The surface that this binder covers on its target, a DUF177 domain-containing protein from a Poribacteria bacterium, is made of two helical stretches and several loops. One stretch sets a phenylalanine among acidic side chains, while the other places basic residues beside a valine and a leucine.

Target sequence: MRLNSENLRFRLKEIEDNGARDFYFSCRYEDLELFFDDVKFVNPIEVHLRAFRQGEEVYARIEAKFKVIQECRRCLEPFERELTAKFEIQYKPIKEGETVDEFEDEAQGISRYRNEVIDIAEDLRKYIVLEIPLWPLCDENCKGLCPYCGGNRNVVECDCEERERMKSSKFAILAQLLGKQEG

Starting minibinder, 92 residues: MISIKTLFKMLEIIMVDVVPKGYKKIRKIIQEAKDIVQDDDISPEEKEEVIEELKEELKEVAKSLDPEKKEKVNKLIDKIFEALKKQVKEEK

This is the structural model for those sequences.
């Protein structure tokens, strides 16, 4: 995958051995190729990385804050929400001719780097996508659509349910007995 | 031993790069299977059926990949499902 990751890199030597350092990145969703049919990203993506170095290994705690626009699963209206992806990666070097067990690396949260350059773009993309809700709600208490007319109950009031209730109520029975008045 | 939660997370990660256009559908299928496998009220036999159905679905999706990526993805899928089946069998 060819990501535009020029601004999502740091060198191992930027962190003292046995030391820690904070990195702050800002990128665009286009840089991470975040193009999906049902989710629209809003720039920018703000990233905070706290790195802990031990030798050639870097343990990174990463927090990405970003906004998306999705359709509410109940009322179908587009809405914007802020999301935070928090994840941890252990960055380890890989040398020429060395083979790695990709299954074990994935299971342990290990990513490999070359030439003393740690590039976080691929990990960032993956964990951002994992944070996107599958069943988005604009509000936890969203009222949804009327099953009879399809109106959005959060912004309009319809009487479809009331009319159905009145058909089975004592008032409906009484009104039927008095139907001579209405015709 | 790698946890069931970690194994399903690995599946989601692998599939992010496989099917960008169909990713929402694939994530939903993976989540539904995860919920079933993690439900203590569901029998090990039913869990094994869900695991096998998920494996078949993901391998079918992977058929559309470039030959280079297809081999790598299939190897990872096989290893993950082998581990999932082991965990479900140990519940018996």
């Amino acid at each position: 995958m060819r990501l535009n990751s020029e601004n999502l890199r740091f060198r191992l030597k930027e962190i003292e051995d046995n030391g820690a350092r904070d990195f702050y990145f800002s990128c665009r969703y286009e840089d991470l190729e975040l193009f999906f049919d049902d989710v629209k990203f809003v720039n920018p993506i703000e990233v905070h990385l706290r790195a802990f170095r031990q030798g050639e290994e870097v343990y990174a705690r990463i927090e990405a804050k970003f906004k998306v626009i999705q359709e509410c699963r109940r009322c179908l209206e587009p809405f914007e929400r802020e999301l935070t992806a928090k994840f941890e990666i252990q960055y380890k070097p890989i040398k020429e001719g060395e083979t790695v067990d990709e299954f074990e690396d994935e299971a342990q949260g290990i990513s490999r780097y070359r030439n003393e350059v740690i590039d976080i773009a691929e990990d960032l993309r993956k964990y951002i996508v994992l944070e996107i809700p599958l069943w988005p709600l604009c509000d936890e208490n969203c009222k949804g659509l009327c099953p009879y007319c399809g109106g959005n109950r959060n912004v309009v009031e319809c009487d479809c349910e009331e009319r159905e209730r009145m058909k089975s109520s004592k008032f409906a029975i009484l009104a039927q007995l008095l139907g001579k008045q209405e015709g | 031993m790698i946890s069931i939660k970690t194994l399903f997370k690995m599946l989601e990660i692998i599939m992010v790069d496989v099917v960008p256009k169909g990713y929402k559908k694939i994530r939903k299928i993976i989540q539904e299977a995860k919920d079933i496998v993690q439900d203590d009220d569901i029998s090990p036999e039913e869990k094994e059926e869900v695991i096998e159905e998920l494996k078949e679905e993901l391998k079918e999706v992977a058929k559309s990949l470039d030959p280079e990526k297809k081999e790598k993805v299939n190897k990872l899928i096989d290893k993950i499902f082998e581990a999932l089946k082991k965990q479900v069998k140990e519940e018996k």

All structures and binding outcomes described here are computed predictions rather than measurements.

At the start, binder residues Ile2, Leu7, Met10, Leu76, Lys79 and Ile80 gather around target Phe103. The binder's first helix also lies against target Lys126, Val129 and Leu130, and its second reaches target Leu134 and Trp135. Each mutant is made from the running best, initially this starting design.

The first mutant combines E12D and P20I. Binder Glu12, in helix 1, rests on target Leu130, and loop residue Pro20 grazes target Phe36. The binder with these substitutions is predicted to roughly match the running best, and neither is kept. Asp12 still meets Leu130, while Ile20 only brushes target Phe35 and Phe36, so the interface seems little altered.

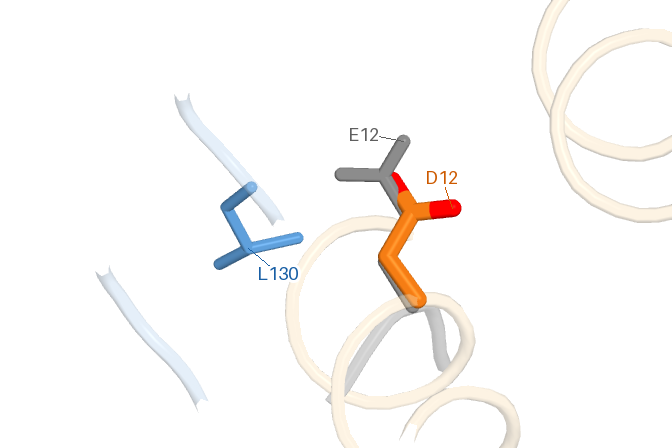
E12D beside target Leu130, with the old side chain gray, the new one orange and the target residue blue. Here and below, any dashes link polar atoms that lie close in one sampled model; the text goes by what most predictions agree on, which may be fewer bonds.

Next come D17Y, K24R and I80W. Binder Asp17 touches target Met1 and pairs with target Arg125, Lys24 pairs with target Asp38, and Ile80 lies against target Phe103. Our model suggests that the combination hinders recognition of the target. Arg24 keeps its salt bridge and adds a hydrogen bond to the backbone of target Pro133, and Trp80 still meets Phe103. Tyr17, however, lies on target Lys126 without a salt bridge, and binder Gln31 leaves target Leu134. The lost charge pair or the bulk of tryptophan may be responsible.

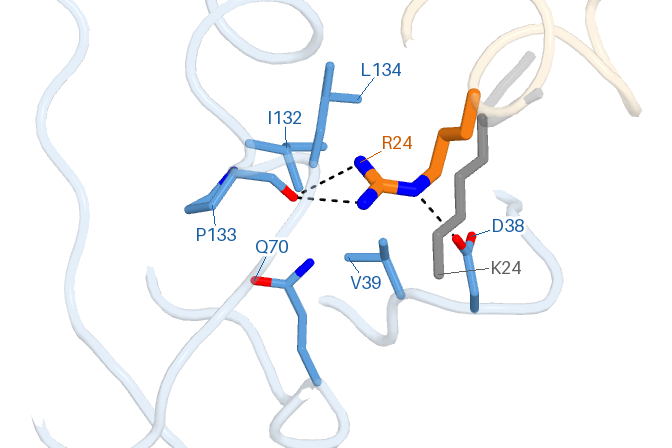
K24R with nearby target residues, including Asp38, Pro133 and Leu134.

E12V and I13D alter neighbours in binder helix 1 that both touch target Leu130, with Ile13 also contacting target Lys126. The prediction for this mutant is that it binds far worse. No reliable pose emerges, so its contacts are unknown. A short carboxylate at position 13 plausibly suits neither the nonpolar Leu130 nor the nearby target Glu106.

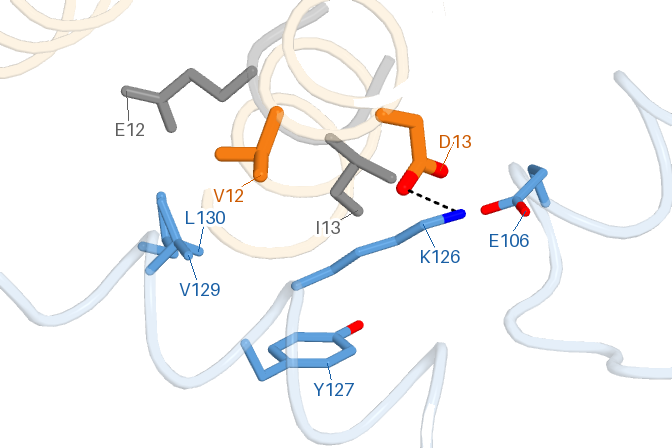
I13D and E12V with target Glu106, Lys126, Tyr127, Val129 and Leu130.

In the same helix, K9Y replaces a lysine that skims target Tyr127 and Leu130, and V16M replaces a valine seated on target Val129. The binder with both is predicted to underperform the running best by a wide margin. It cannot be placed with confidence. Crowding by the bulkier side chains is one possible cause.

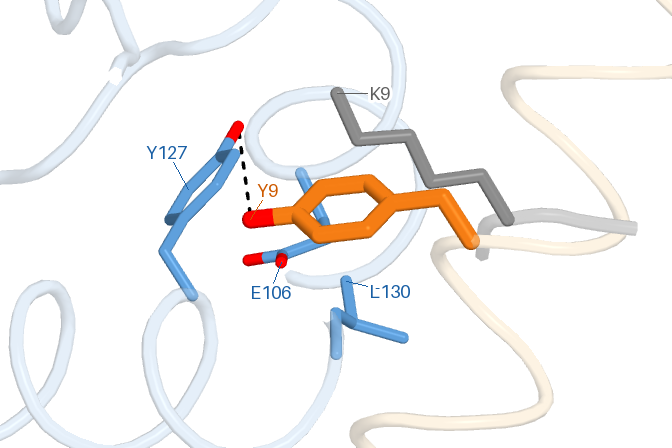
K9Y near target Glu106, Tyr127 and Leu130.

M1G, K9L and K70E affect the periphery: binder Met1 and Lys70 have no stable target contact, and Lys9 has only its glancing ones. Our model suggests that the set leaves recognition essentially unchanged, and it is not carried forward. Leu9 brushes target Leu130, and binder Lys24 loses its packing against target Asp38, apparently at little net cost.

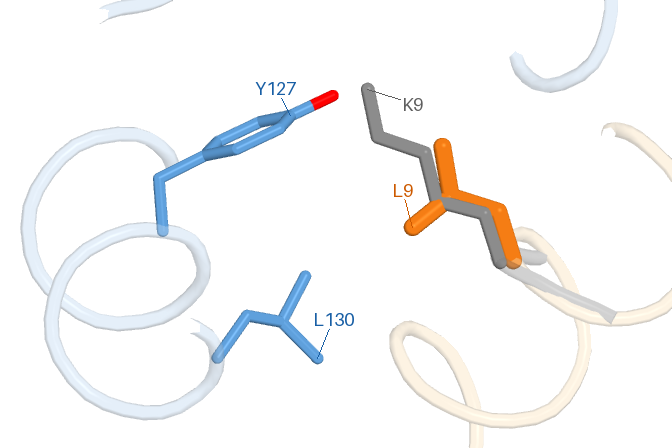
K9L beside target Tyr127 and Leu130.

M10L and L76Y change two binder residues around target Phe103. Met10 also touches target Glu106 and Ala107, and Leu76, in helix 4, touches target Glu102. For this mutant the computed outcome is weaker binding. Leu10 keeps the same partners, Tyr76 retains Phe103 and hydrogen bonds to Glu102, and binder Pro20 settles on target Phe36. These contacts do not explain the decline.

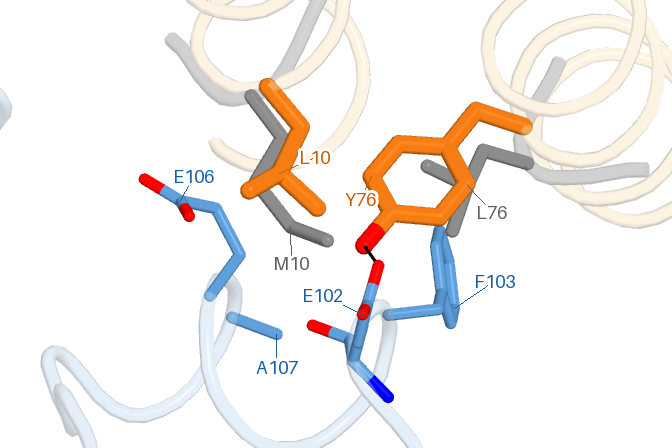
M10L and L76Y with target Glu102, Phe103, Glu106 and Ala107.

L76H revisits that leucine, together with K79L. Binder Lys79 lies on target Phe103 and forms a salt bridge with target Asp101. The binder with this pair is predicted to fall far below the running best, and it has no dependable pose. Putting a polar ring beside Phe103 while removing a positive charge from an acidic neighbourhood probably weakens both kinds of complementarity.

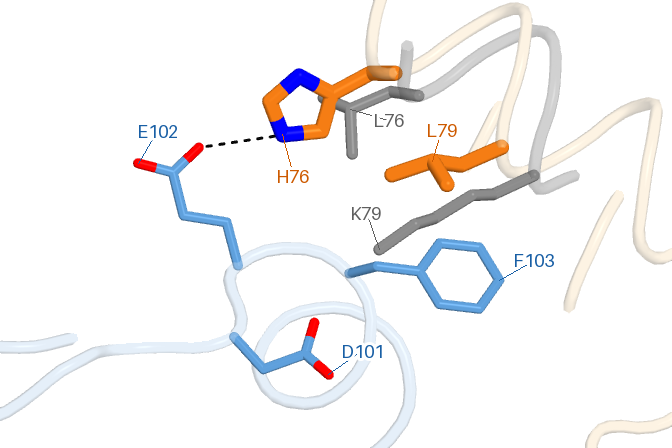
L76H and K79L with target Asp101, Glu102 and Phe103.

Another mutant joins L7M, P20F and R27Y. Binder Leu7 contacts target Phe103, and Pro20 lies at the edge of target Phe36. Arg27, in helix 2, hydrogen bonds to the backbone of target Val129, Leu130 and Ile132 and leans on Leu130 and Leu134. Our model suggests that these substitutions severely hinder recognition, leaving the pose uncertain. Tyrosine cannot reproduce arginine's fan of hydrogen bond donors, a likely cause, although the other substitutions may contribute.

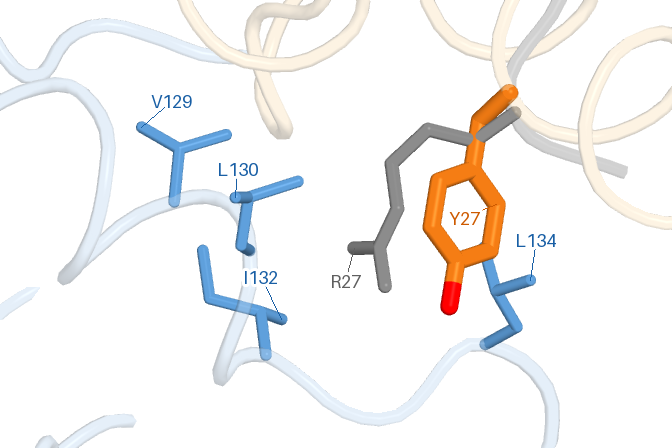
R27Y, laid onto the earlier design's pose, with target Val129, Leu130, Ile132 and Leu134.

I2V, T6R and L76M follow. Binder Ile2, in the opening loop, touches target Phe103 and Ala107, Thr6 just reaches Ala107, and Leu76 meets target Glu102 and Phe103. This mutant is predicted to bind better and becomes the running best. Arg6 hydrogen bonds to the backbone of target Glu106 and Ala107, Met76 keeps leucine's partners, and Val2 retains only Ala107. Binder Gln31 loses target Leu134. The new backbone bonds could explain the gain, but their effect is not isolated.

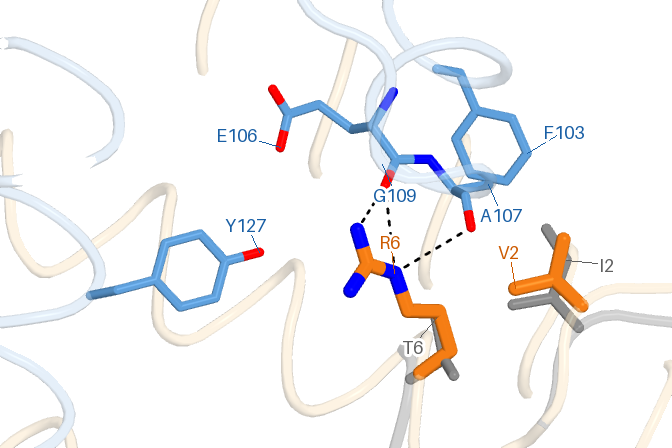
T6R and I2V with target residues including Phe103, Glu106 and Ala107.

On this background, L7E changes the binder leucine against target Phe103, and R27L changes the arginine that holds the target backbone around Leu130. The binder with both is expected to underperform the running best greatly. No trustworthy pose is found. Leucine's side chain donates no hydrogen bonds, and glutamate brings negative charge to an aromatic ring flanked by acids, so either could be damaging.

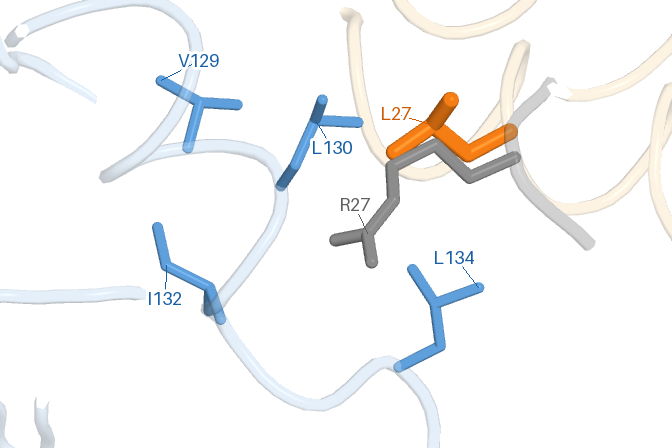
R27L with target Val129, Leu130, Ile132 and Leu134.

R6Q and R27Q exchange both of the binder's backbone-binding arginines, while K21R changes a loop lysine that grazes target Asp37. Our model suggests that the trio hinders recognition. Gln6 merely brushes target Glu106 and Ala107, Gln27 keeps only target Leu134, and Arg21 remains marginal. Contacts gained elsewhere, including a salt bridge from binder Asp17 to target Lys126, apparently fail to offset the missing backbone bonds.

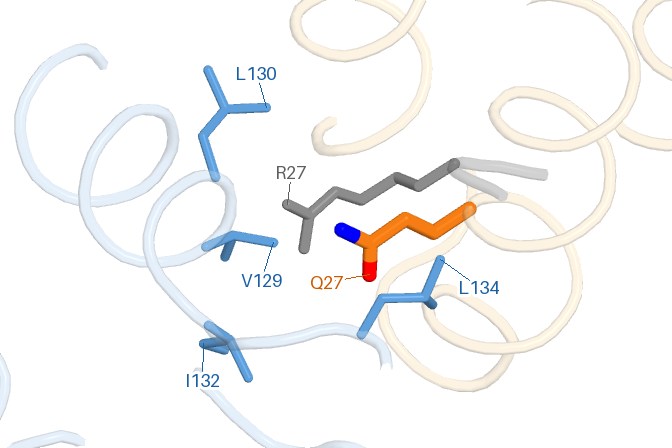
R27Q with target Val129, Leu130, Ile132 and Leu134.

The next pair is P20E and K72R. In the running best, binder Pro20 rests on target Phe36, and Lys72, in helix 4, scarcely reaches target Glu102. Here the prediction is better binding, and both substitutions are kept. Arg72 lies against Glu102 and forms a salt bridge with it, whereas Glu20 only skims target Phe35. The firmer charge pair seems the likelier contributor.

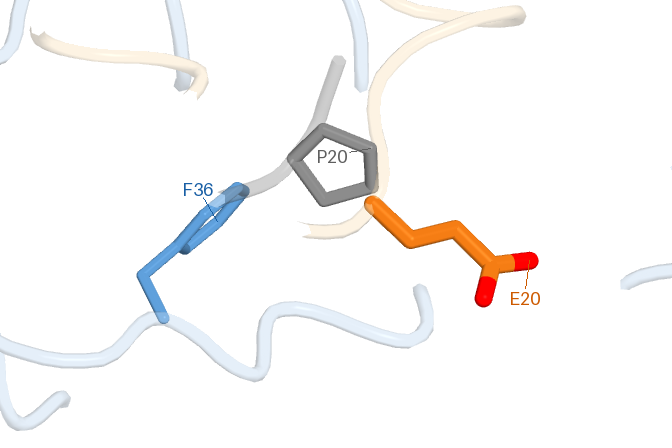
P20E beside target Phe36.

V2I restores the original residue where binder Val2 touches target Ala107, and M76H replaces a methionine now spanning target Glu102, Phe103 and Glu106. The binder with these changes is predicted to underperform the running best. Ile2 regains Phe103, but His76 touches only Glu102, binder Leu7 loses Phe103, and binder Arg72 loses its hold on Glu102. Histidine appears to unsettle the surrounding cluster, consistent with the earlier His76 mutant.

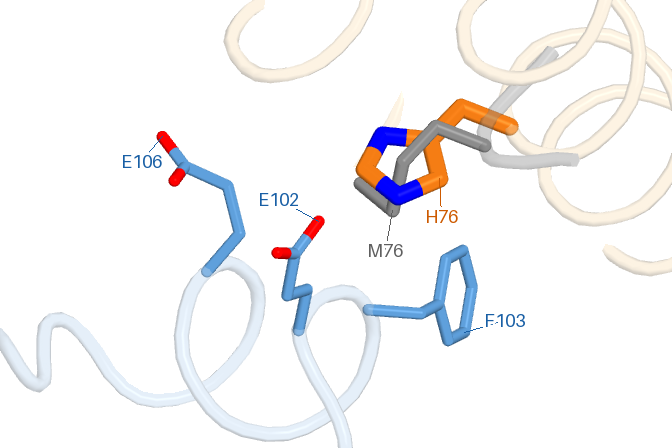
M76H with target Glu102, Phe103 and Glu106.

M76K changes the same methionine, and K79E reverses the charge of the binder lysine that meets target Asp101 and Phe103. Our model suggests that together they strongly hinder recognition. The complex has no reliable arrangement. Glu79 would be expected to repel Asp101, and Lys76 may bury a charge where nonpolar packing is preferred.

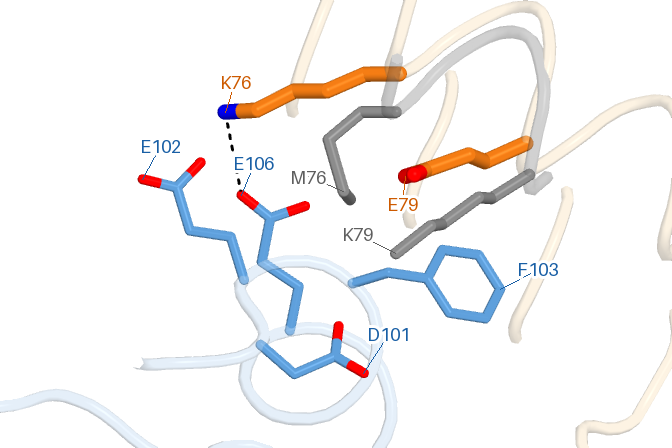
M76K and K79E with target Asp101, Glu102, Phe103 and Glu106.

I13K and D17E return to helix 1, where binder Ile13 lies on target Lys126 and Leu130, and Asp17 now pairs with Lys126. The computed result is better binding, making this mutant the running best. Lys13 keeps isoleucine's partners and adds a salt bridge to target Glu106 and a hydrogen bond to target Tyr127. Glu17 preserves the Lys126 pairing, though it approaches the like charge of target Glu102, and binder Gln31 regains target Leu134. Lysine's hydrocarbon stem and positive tip probably suit this site, which also fits the poor showing of the Asp13 mutant.

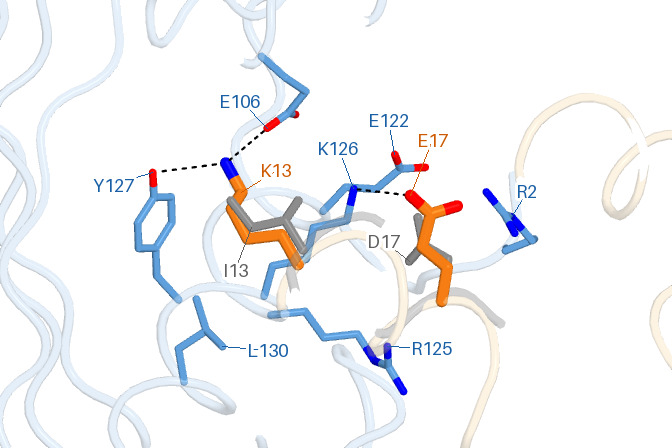
I13K and D17E with target residues including Glu106, Lys126, Tyr127 and Leu130.

K9L now accompanies Y23M. Binder Lys9 grazes target Tyr127 and Leu130, while Tyr23, in helix 2, sits against target Phe36 and Val129. The binder with both substitutions is predicted to outbind the running best and replaces it. The new residues keep the same partners, but binder Val2, Val16 and Arg27 gain packing on target Phe103, Leu130 and Val129, respectively. Binder Glu17 is no longer close to target Glu102 and loses its packing on Lys126, though not the salt bridge. Since K9L earlier belonged to a neutral mutant, closer seating allowed by the flexible Met23 is a reasonable but unproven explanation.

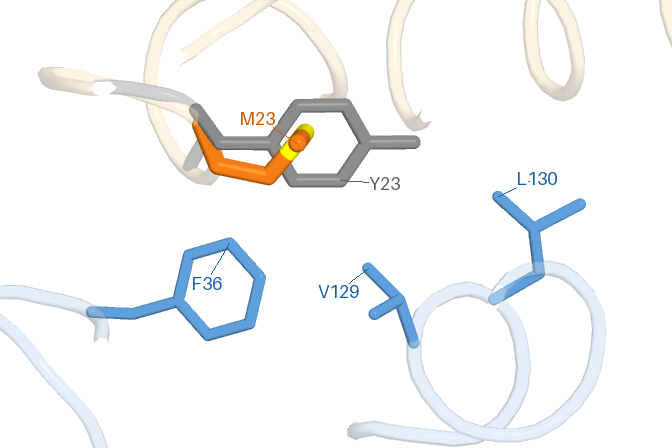
Y23M with target Phe36, Val129 and Leu130.

This mutant is the best overall, carrying I2V, T6R, K9L, I13K, D17E, P20E, Y23M, K72R and L76M. Its interface is modelled with confidence, and it is predicted to bind far better than the starting design.

Final sequence: MVSIKRLFLMLEKIMVEVVEKGMKKIRKIIQEAKDIVQDDDISPEEKEEVIEELKEELKEVAKSLDPEKKERVNKMIDKIFEALKKQVKEEK

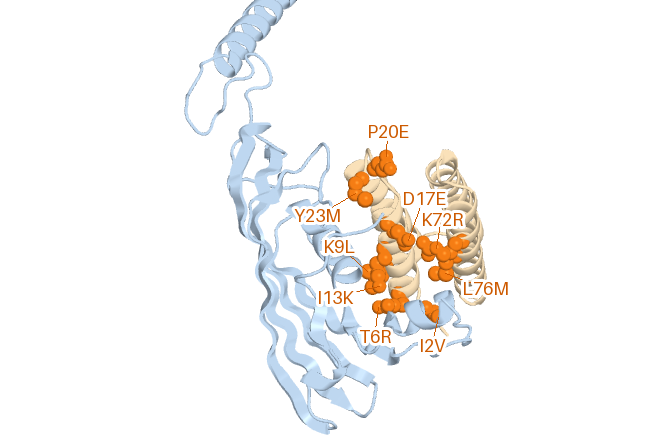
The final complex, with the target pale blue, the binder pale orange and side chains that differ from the start as orange spheres.

The predictions favor a binder that surrounds target Phe103 with nonpolar side chains at positions 2, 7, 10, 76 and 80, and answers the neighbouring acids with positive charges: Lys13 for target Glu106, Arg72 for Glu102 and Lys79 for Asp101. They also favor arginines at binder positions 6 and 27 to hold the target backbone, an acid at 17 opposite target Lys126, and valine at 16 and methionine at 23 against target Val129. Binder Lys24, Lys28 and Gln31 extend the interface over target Leu134.

Because substitutions always came in groups, the warnings for individual binder positions remain inferences. The predictions argue against replacing Arg27, placing acids at 7, 13 or 79, putting tyrosine, histidine or lysine at 76, and adding bulk at 9 and 16 together. Peripheral positions 1, 20 and 70 appear more tolerant.